# Mutating a minibinder against GrpE

The target is protein GrpE from Nannocystis.

Target sequence: MSQDRQEEKADGAGENGNGAAVEAELVITPEERAELAEAEKAELKDKWLRALAELENYKKRTRREIDDNVFRAQQNLLNAFLPTVDNLGRALELARGNEQLHKGIQMVVNDFMSALGRFGVEPVPSVGHPFDPAIHEALQQIDTPDFPPGVVAREWEKGFRQGDRLLRPARVVIAGPGSTGGKAEGQAS

Starting binder sequence: MRSSSVRERYEELVEIYLELLEFVPELAEREGSEEVTEIYEFLLGSFLEMLERFREREREARR

Here is the predicted structure of the unmutated complex.
Amino acid sequence: MSQDRQEEKADGAGENGNGAAVEAELVITPEERAELAEAEKAELKDKWLRALAELENYKKRTRREIDDNVFRAQQNLLNAFLPTVDNLGRALELARGNEQLHKGIQMVVNDFMSALGRFGVEPVPSVGHPFDPAIHEALQQIDTPDFPPGVVAREWEKGFRQGDRLLRPARVVIAGPGSTGGKAEGQAS
Amino acid sequence: MRSSSVRERYEELVEIYLELLEFVPELAEREGSEEVTEIYEFLLGSFLEMLERFREREREARR
């Protein structure tokens, strides 16, 4: 791997051909040896510091690549499970006539939503909240005594967000201008 | 977090769903309800679709 060993350069001739001048240059006092050692130490420290900086830059790049892979894997998980949440909601509708089945399915849905919450995935607020086009998609309007105009009256499909990122909007029905409810509620059902 | 951590979270969601697929047939033994059986078949189909969606997206990510 290494190329040929470069022969160590011979220290200068061990014998002086011009005694006084060469002798003066070849004799290293204890003070001169200390100075050379300090210079070598400083040079090695500089090389070490540069190597540390290069390692830091490599760590930053590698962490960014790992973060991108984790994000992509989380998106795959979410894309696989959001339709499943919709289907669990349908199963709850189908089970309304069987109290024990409905209760059991509801418990699993709650556990499922809690597990999604640990990924930072939360349902957007909907029923009882003012319509917000940033997180809601209005499918239609109905006049209702239950809510004031402009409030979400019904949720057809849950919306989800992860942190401040909207994964999909909630698909909702808005209380129309003829609605007579007194005030918006502070929470989605 | 690491991709292995995401896989562990995926497995957690799968296990939660599997609890449902165990629970529903046990309820069906209570009088052999066709309605409960239909709901079970729906839930099983949804589970299999979920697994397929995840597998398809993993294949796409490898391209």

All structures and binding effects here come from computation, not experiment.

## Step 1: F23→L + R53→A

Should I expect the binder mutations F23→L + R53→A to leave binding intact, or change it?

Expect a large change for the worse. In the starting design, F23 rests against target L101 and G104, while R53 hydrogen-bonds to target T84 and the backbone of A80. The variant has no reliable modelled placement, and either shortened side chain could be responsible. The starting design remains the parent sequence, the one on which mutations are made.

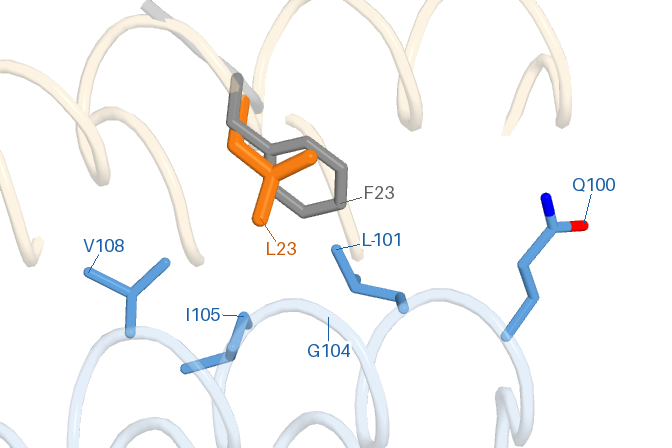
F23→L near target L101 and G104, with the old side chain gray, the new one orange and target residues blue. Here and below, any dashes link polar atoms that lie close in one sampled model; the text goes by what most predictions agree on, which may be fewer bonds.

## Step 2: L20→F

If L20→F were adopted, would it be worth keeping?

No, predicted binding declines sharply. Binder L20 sits against target I105 and V108, and with phenylalanine no convincing complex emerges. Both side chains are hydrophobic, so the ring's size or shape is the likely problem.

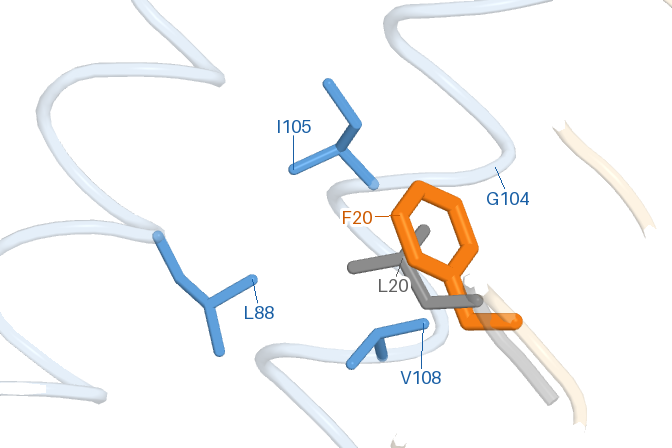
L20→F beside target L88, I105 and V108.

## Step 3: I16→M

Where does I16→M land relative to the parent sequence?

Below it in predicted binding. Methionine touches target D111 and F112, as isoleucine does. Binder Y17 even gains contact with F112, and binder E19 no longer lies near the like charge of D111, so the contacts do not explain the decline.

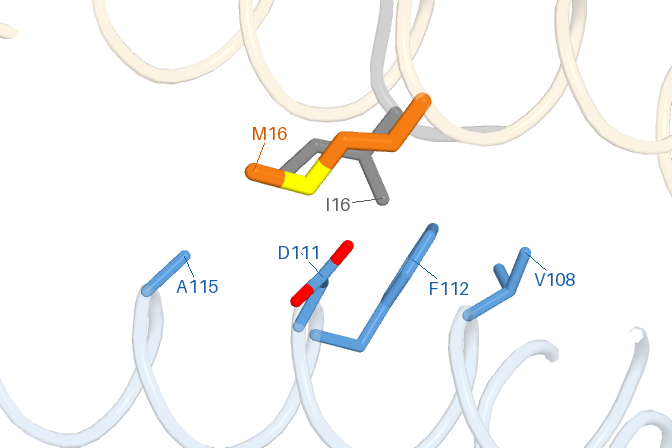
I16→M beside target D111 and F112.

## Step 4: R2→L + M50→Y

Evaluate R2→L + M50→Y: better binder, worse binder, or equivalent?

A much worse binder, by prediction. Binder R2 only grazes target V70, whereas M50 nestles against target F81 and T84. The variant cannot be placed with confidence. Tyrosine's hydroxyl may be awkward to bury there, but the mutations are not tested separately.

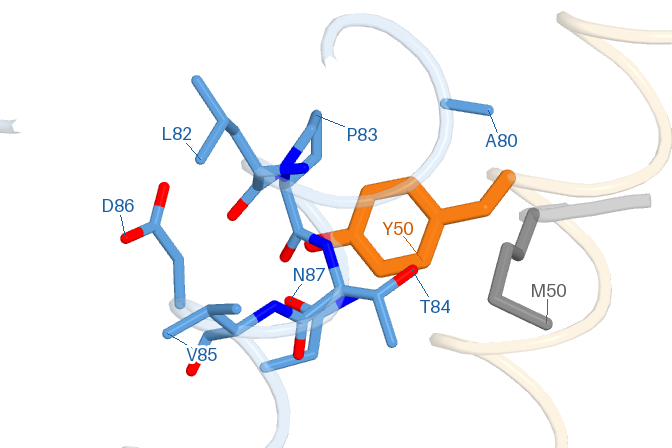
M50→Y overlaid on the parent's pose, near target A80, P83 and T84.

## Step 5: Y10→F

Would leaving Y10→F off the panel mean missing a better binder?

No, it is predicted to bind about the same. Either ring contacts target L77 and F81, suggesting that the hydroxyl adds little. The parent sequence keeps Y10.

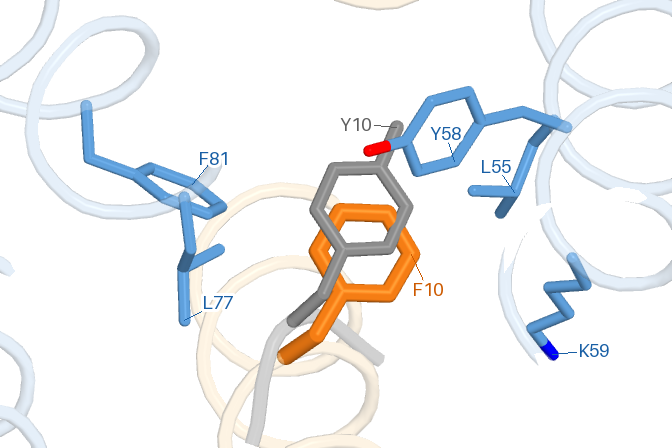
Y10→F near target L77 and F81, with the old binder overlaid on the new pose.

## Step 6: Y17→H

Could you tell me whether Y17→H is likely to help or hurt the interaction?

It is predicted to hurt badly. Binder Y17 lies against target T84 and L88, and the variant finds no dependable binding arrangement. Histidine, smaller and more polar, probably covers that surface poorly.

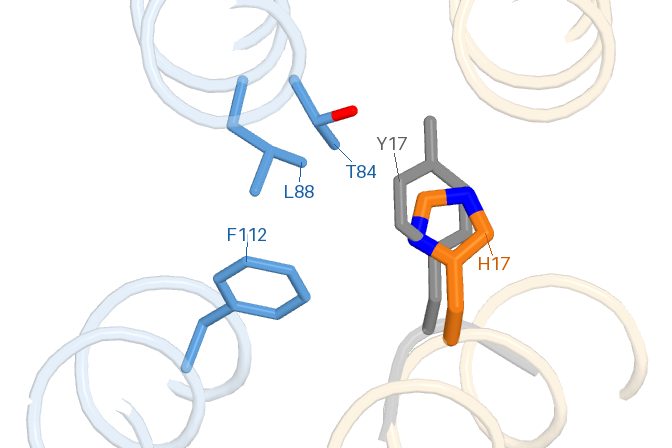
Y17→H overlaid on the parent's pose, near target T84, L88 and F112.

## Step 7: I39→V + S46→Q

Should I expect I39→V + S46→Q to preserve binding, or change it?

Expect it to get much worse. Binder I39 fits against target L94, A95 and L101, and S46 hydrogen-bonds to target N87. The variant's placement is uncertain. Valine may leave a gap, the longer glutamine may crowd N87, or both.

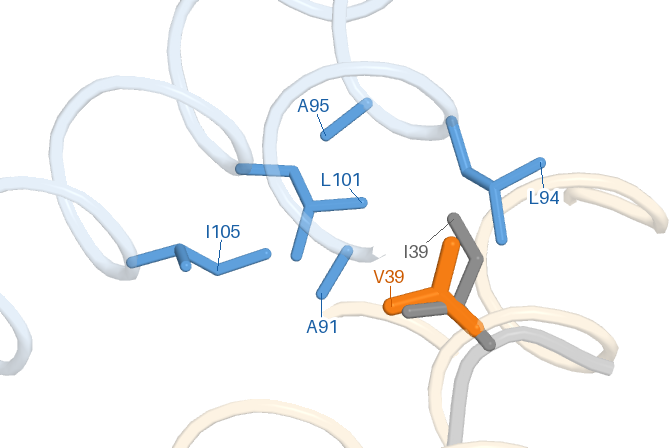
I39→V among target L94, A95 and L101.

## Step 8: F54→Y

If F54→Y were adopted, would it be worth keeping?

Yes, predicted binding improves. Binder F54 contacts target L77, while Y54 reaches F81 as well. Nearby, binder R57 gains hydrogen bonds to the side chain and backbone of target N76. The new hydroxyl shows no hydrogen bond to the target, so the benefit may come from better seating of this end of the helix. Y54 joins the parent sequence.

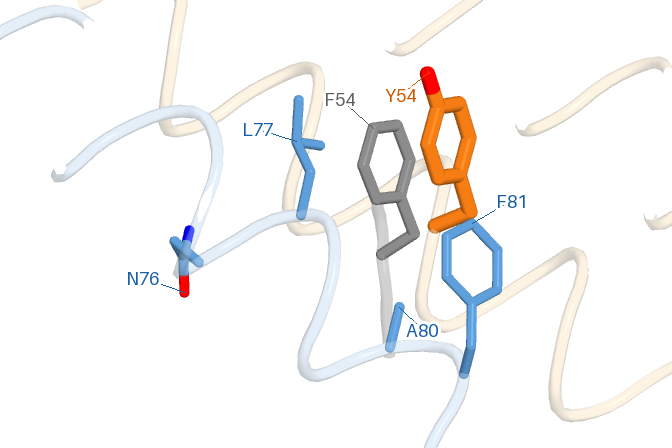
F54→Y beside target N76, L77 and F81.

## Step 9: R57→Y

Where does R57→Y land relative to the parent sequence?

Far below it in predicted binding. Binder R57 hydrogen-bonds to target N76 and lies along L77, N79 and A80. Tyrosine touches only A73 and L77, and binder R53 also loses its hydrogen bonds to A80 and T84. A rigid ring seems unable to sustain the polar network that flexible arginine supports.

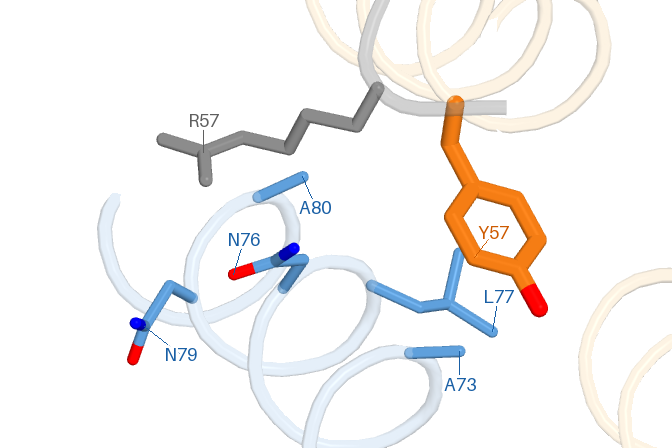
R57→Y near target A73, N76 and L77.

## Step 10: R2→S + S5→E

Evaluate R2→S + S5→E: better, worse, or equivalent?

Worse, in predicted binding. Binder position 2 still brushes target V70, but position 5 loses its faint contact with target F119. Binder R57 gives up its contact with A80 and its hydrogen bond to the N76 backbone, which may outweigh new packing by binder V6, Y10 and Y54. Neither mutation can be singled out.

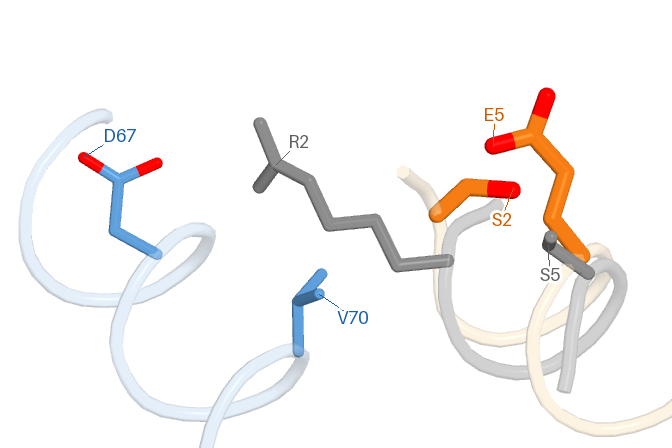
R2→S + S5→E with target D67 and V70.

## Step 11: R53→A

Would leaving the single mutation R53→A off the panel mean missing a better binder?

No, predicted binding declines with it. Alanine still touches target A80 but loses arginine's contact with P83 and its hydrogen bonds to T84 and the A80 backbone. The drop is milder than in step 1, suggesting that F23→L also did harm there, although the parent sequences differ.

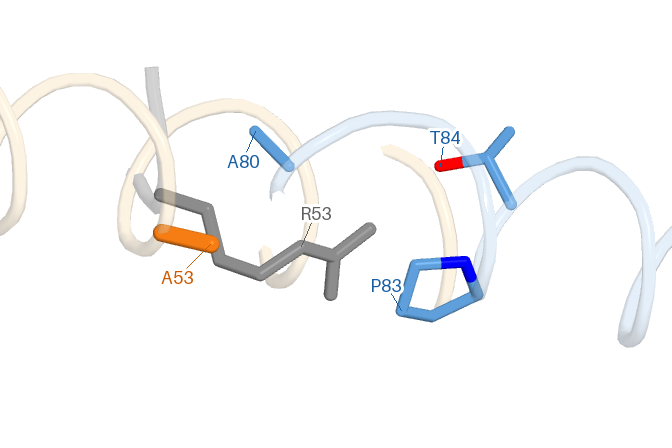
R53→A beside target A80, P83 and T84.

## Step 12: E31→L

Could you let me know how E31→L is likely to affect the interaction?

It is predicted to weaken it greatly. Binder E31 hydrogen-bonds to N98 in a target loop, which leucine's side chain cannot do. No trustworthy complex emerges, so that bond's role as an anchor remains an inference.

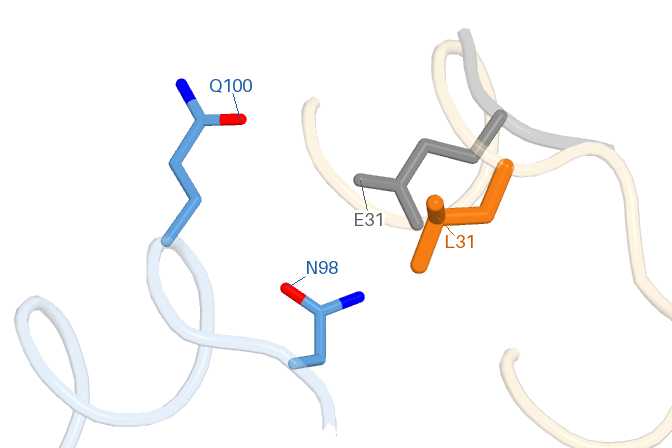
E31→L overlaid on the parent's pose, near target N98 and Q100.

## Step 13: I16→K + R57→L

Should I expect I16→K + R57→L to leave binding intact, or change it?

Expect a steep decline. Lysine brings a charge to where binder I16 meets target D111 and the hydrophobic F112, and leucine cannot replace R57's hydrogen bonds to target N76. Either could matter, and the variant's position is too uncertain to tell.

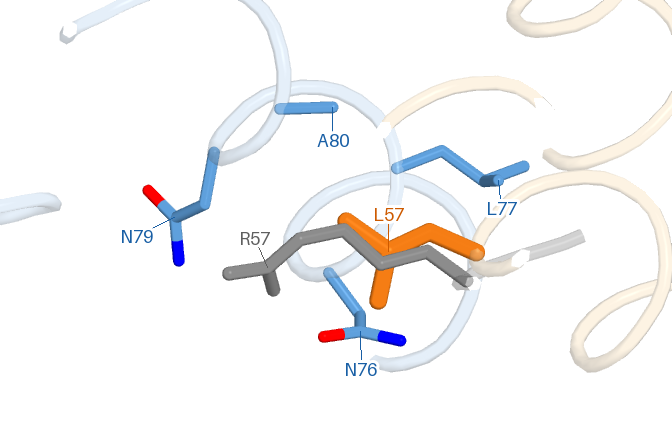
R57→L overlaid on the parent's pose, near target N76, N79 and A80.

## Step 14: R9→L + M50→F

If R9→L + M50→F were adopted, would the pair be worth keeping?

Yes, predicted binding improves greatly. Binder R9 touches target F119 and R118, putting positive charges close together. L9 removes that pairing and nestles among target F81, A115, L116 and F119. Binder F50 keeps methionine's contacts with F81 and T84, though not the one with F112, and binder V6 gains L78 and F81.

Less repulsion and broader hydrophobic packing plausibly explain the gain, but neither mutation is tested alone. Position 50 evidently can hold a ring, so bulk alone is unlikely to explain step 4. Both mutations join the parent sequence.

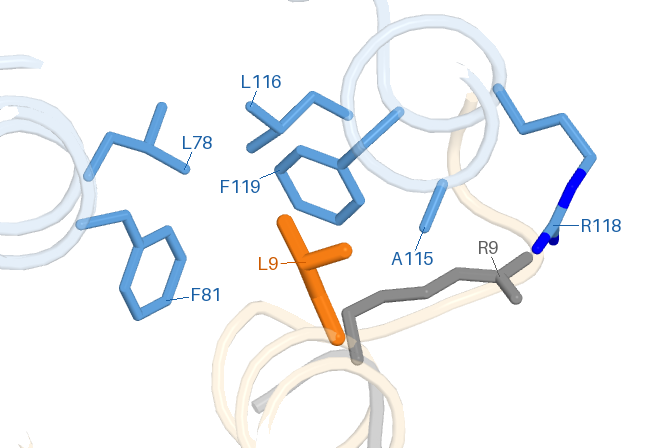
R9→L among target F81, A115, L116, R118 and F119.

## Step 15: S5→L

Where does S5→L land relative to the parent sequence?

On par in predicted binding. Either side chain in this binder loop only skims target F119, and binder V6 loses its F119 contact at no evident cost. S5 stays.

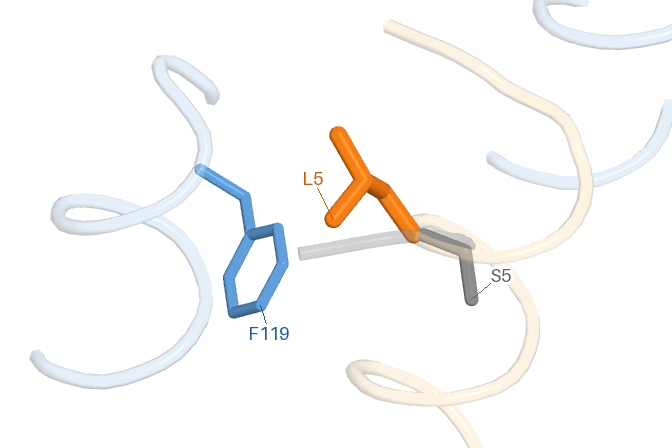
S5→L beside target F119.

## The final design and what GrpE wants

The best design carries R9→L + M50→F + F54→Y and is predicted to bind far better than the starting one.

Final sequence: MRSSSVRELYEELVEIYLELLEFVPELAEREGSEEVTEIYEFLLGSFLEFLERYREREREARR

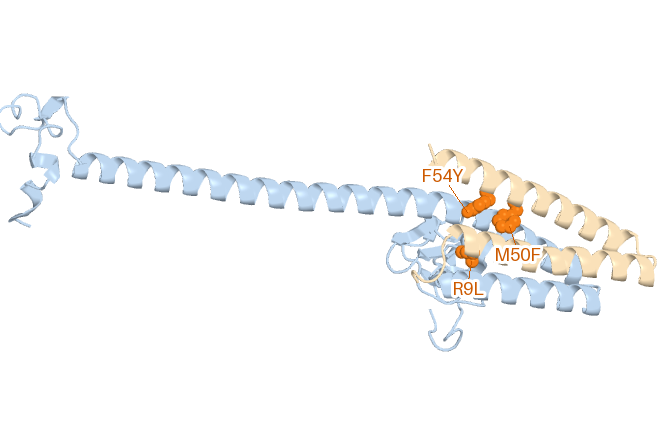
The final complex, with the target pale blue, the binder pale orange and side chains that differ from the start as orange spheres.

The predictions favor two binder helices with a closely fitted hydrophobic face. Around target F81, that means leucine at binder position 9 together with phenylalanine at 50, tyrosine at 54, and either tyrosine or phenylalanine at 10. Further along, binder I16, Y17 and L20 each outperform the replacements tried. F23, I39 and S46 also look worth retaining, though that evidence comes from paired mutations.

They also favor hydrogen-bonding side chains flanking this face: binder E31 for target N98, R53 for A80 and T84, and R57 for N76. They argue against removing these polar groups, placing a bulky ring at 20 or a smaller polar one at 17, and probably against a positive charge beside target R118. The mutations tried at binder loop positions 2 and 5 bring no predicted gain.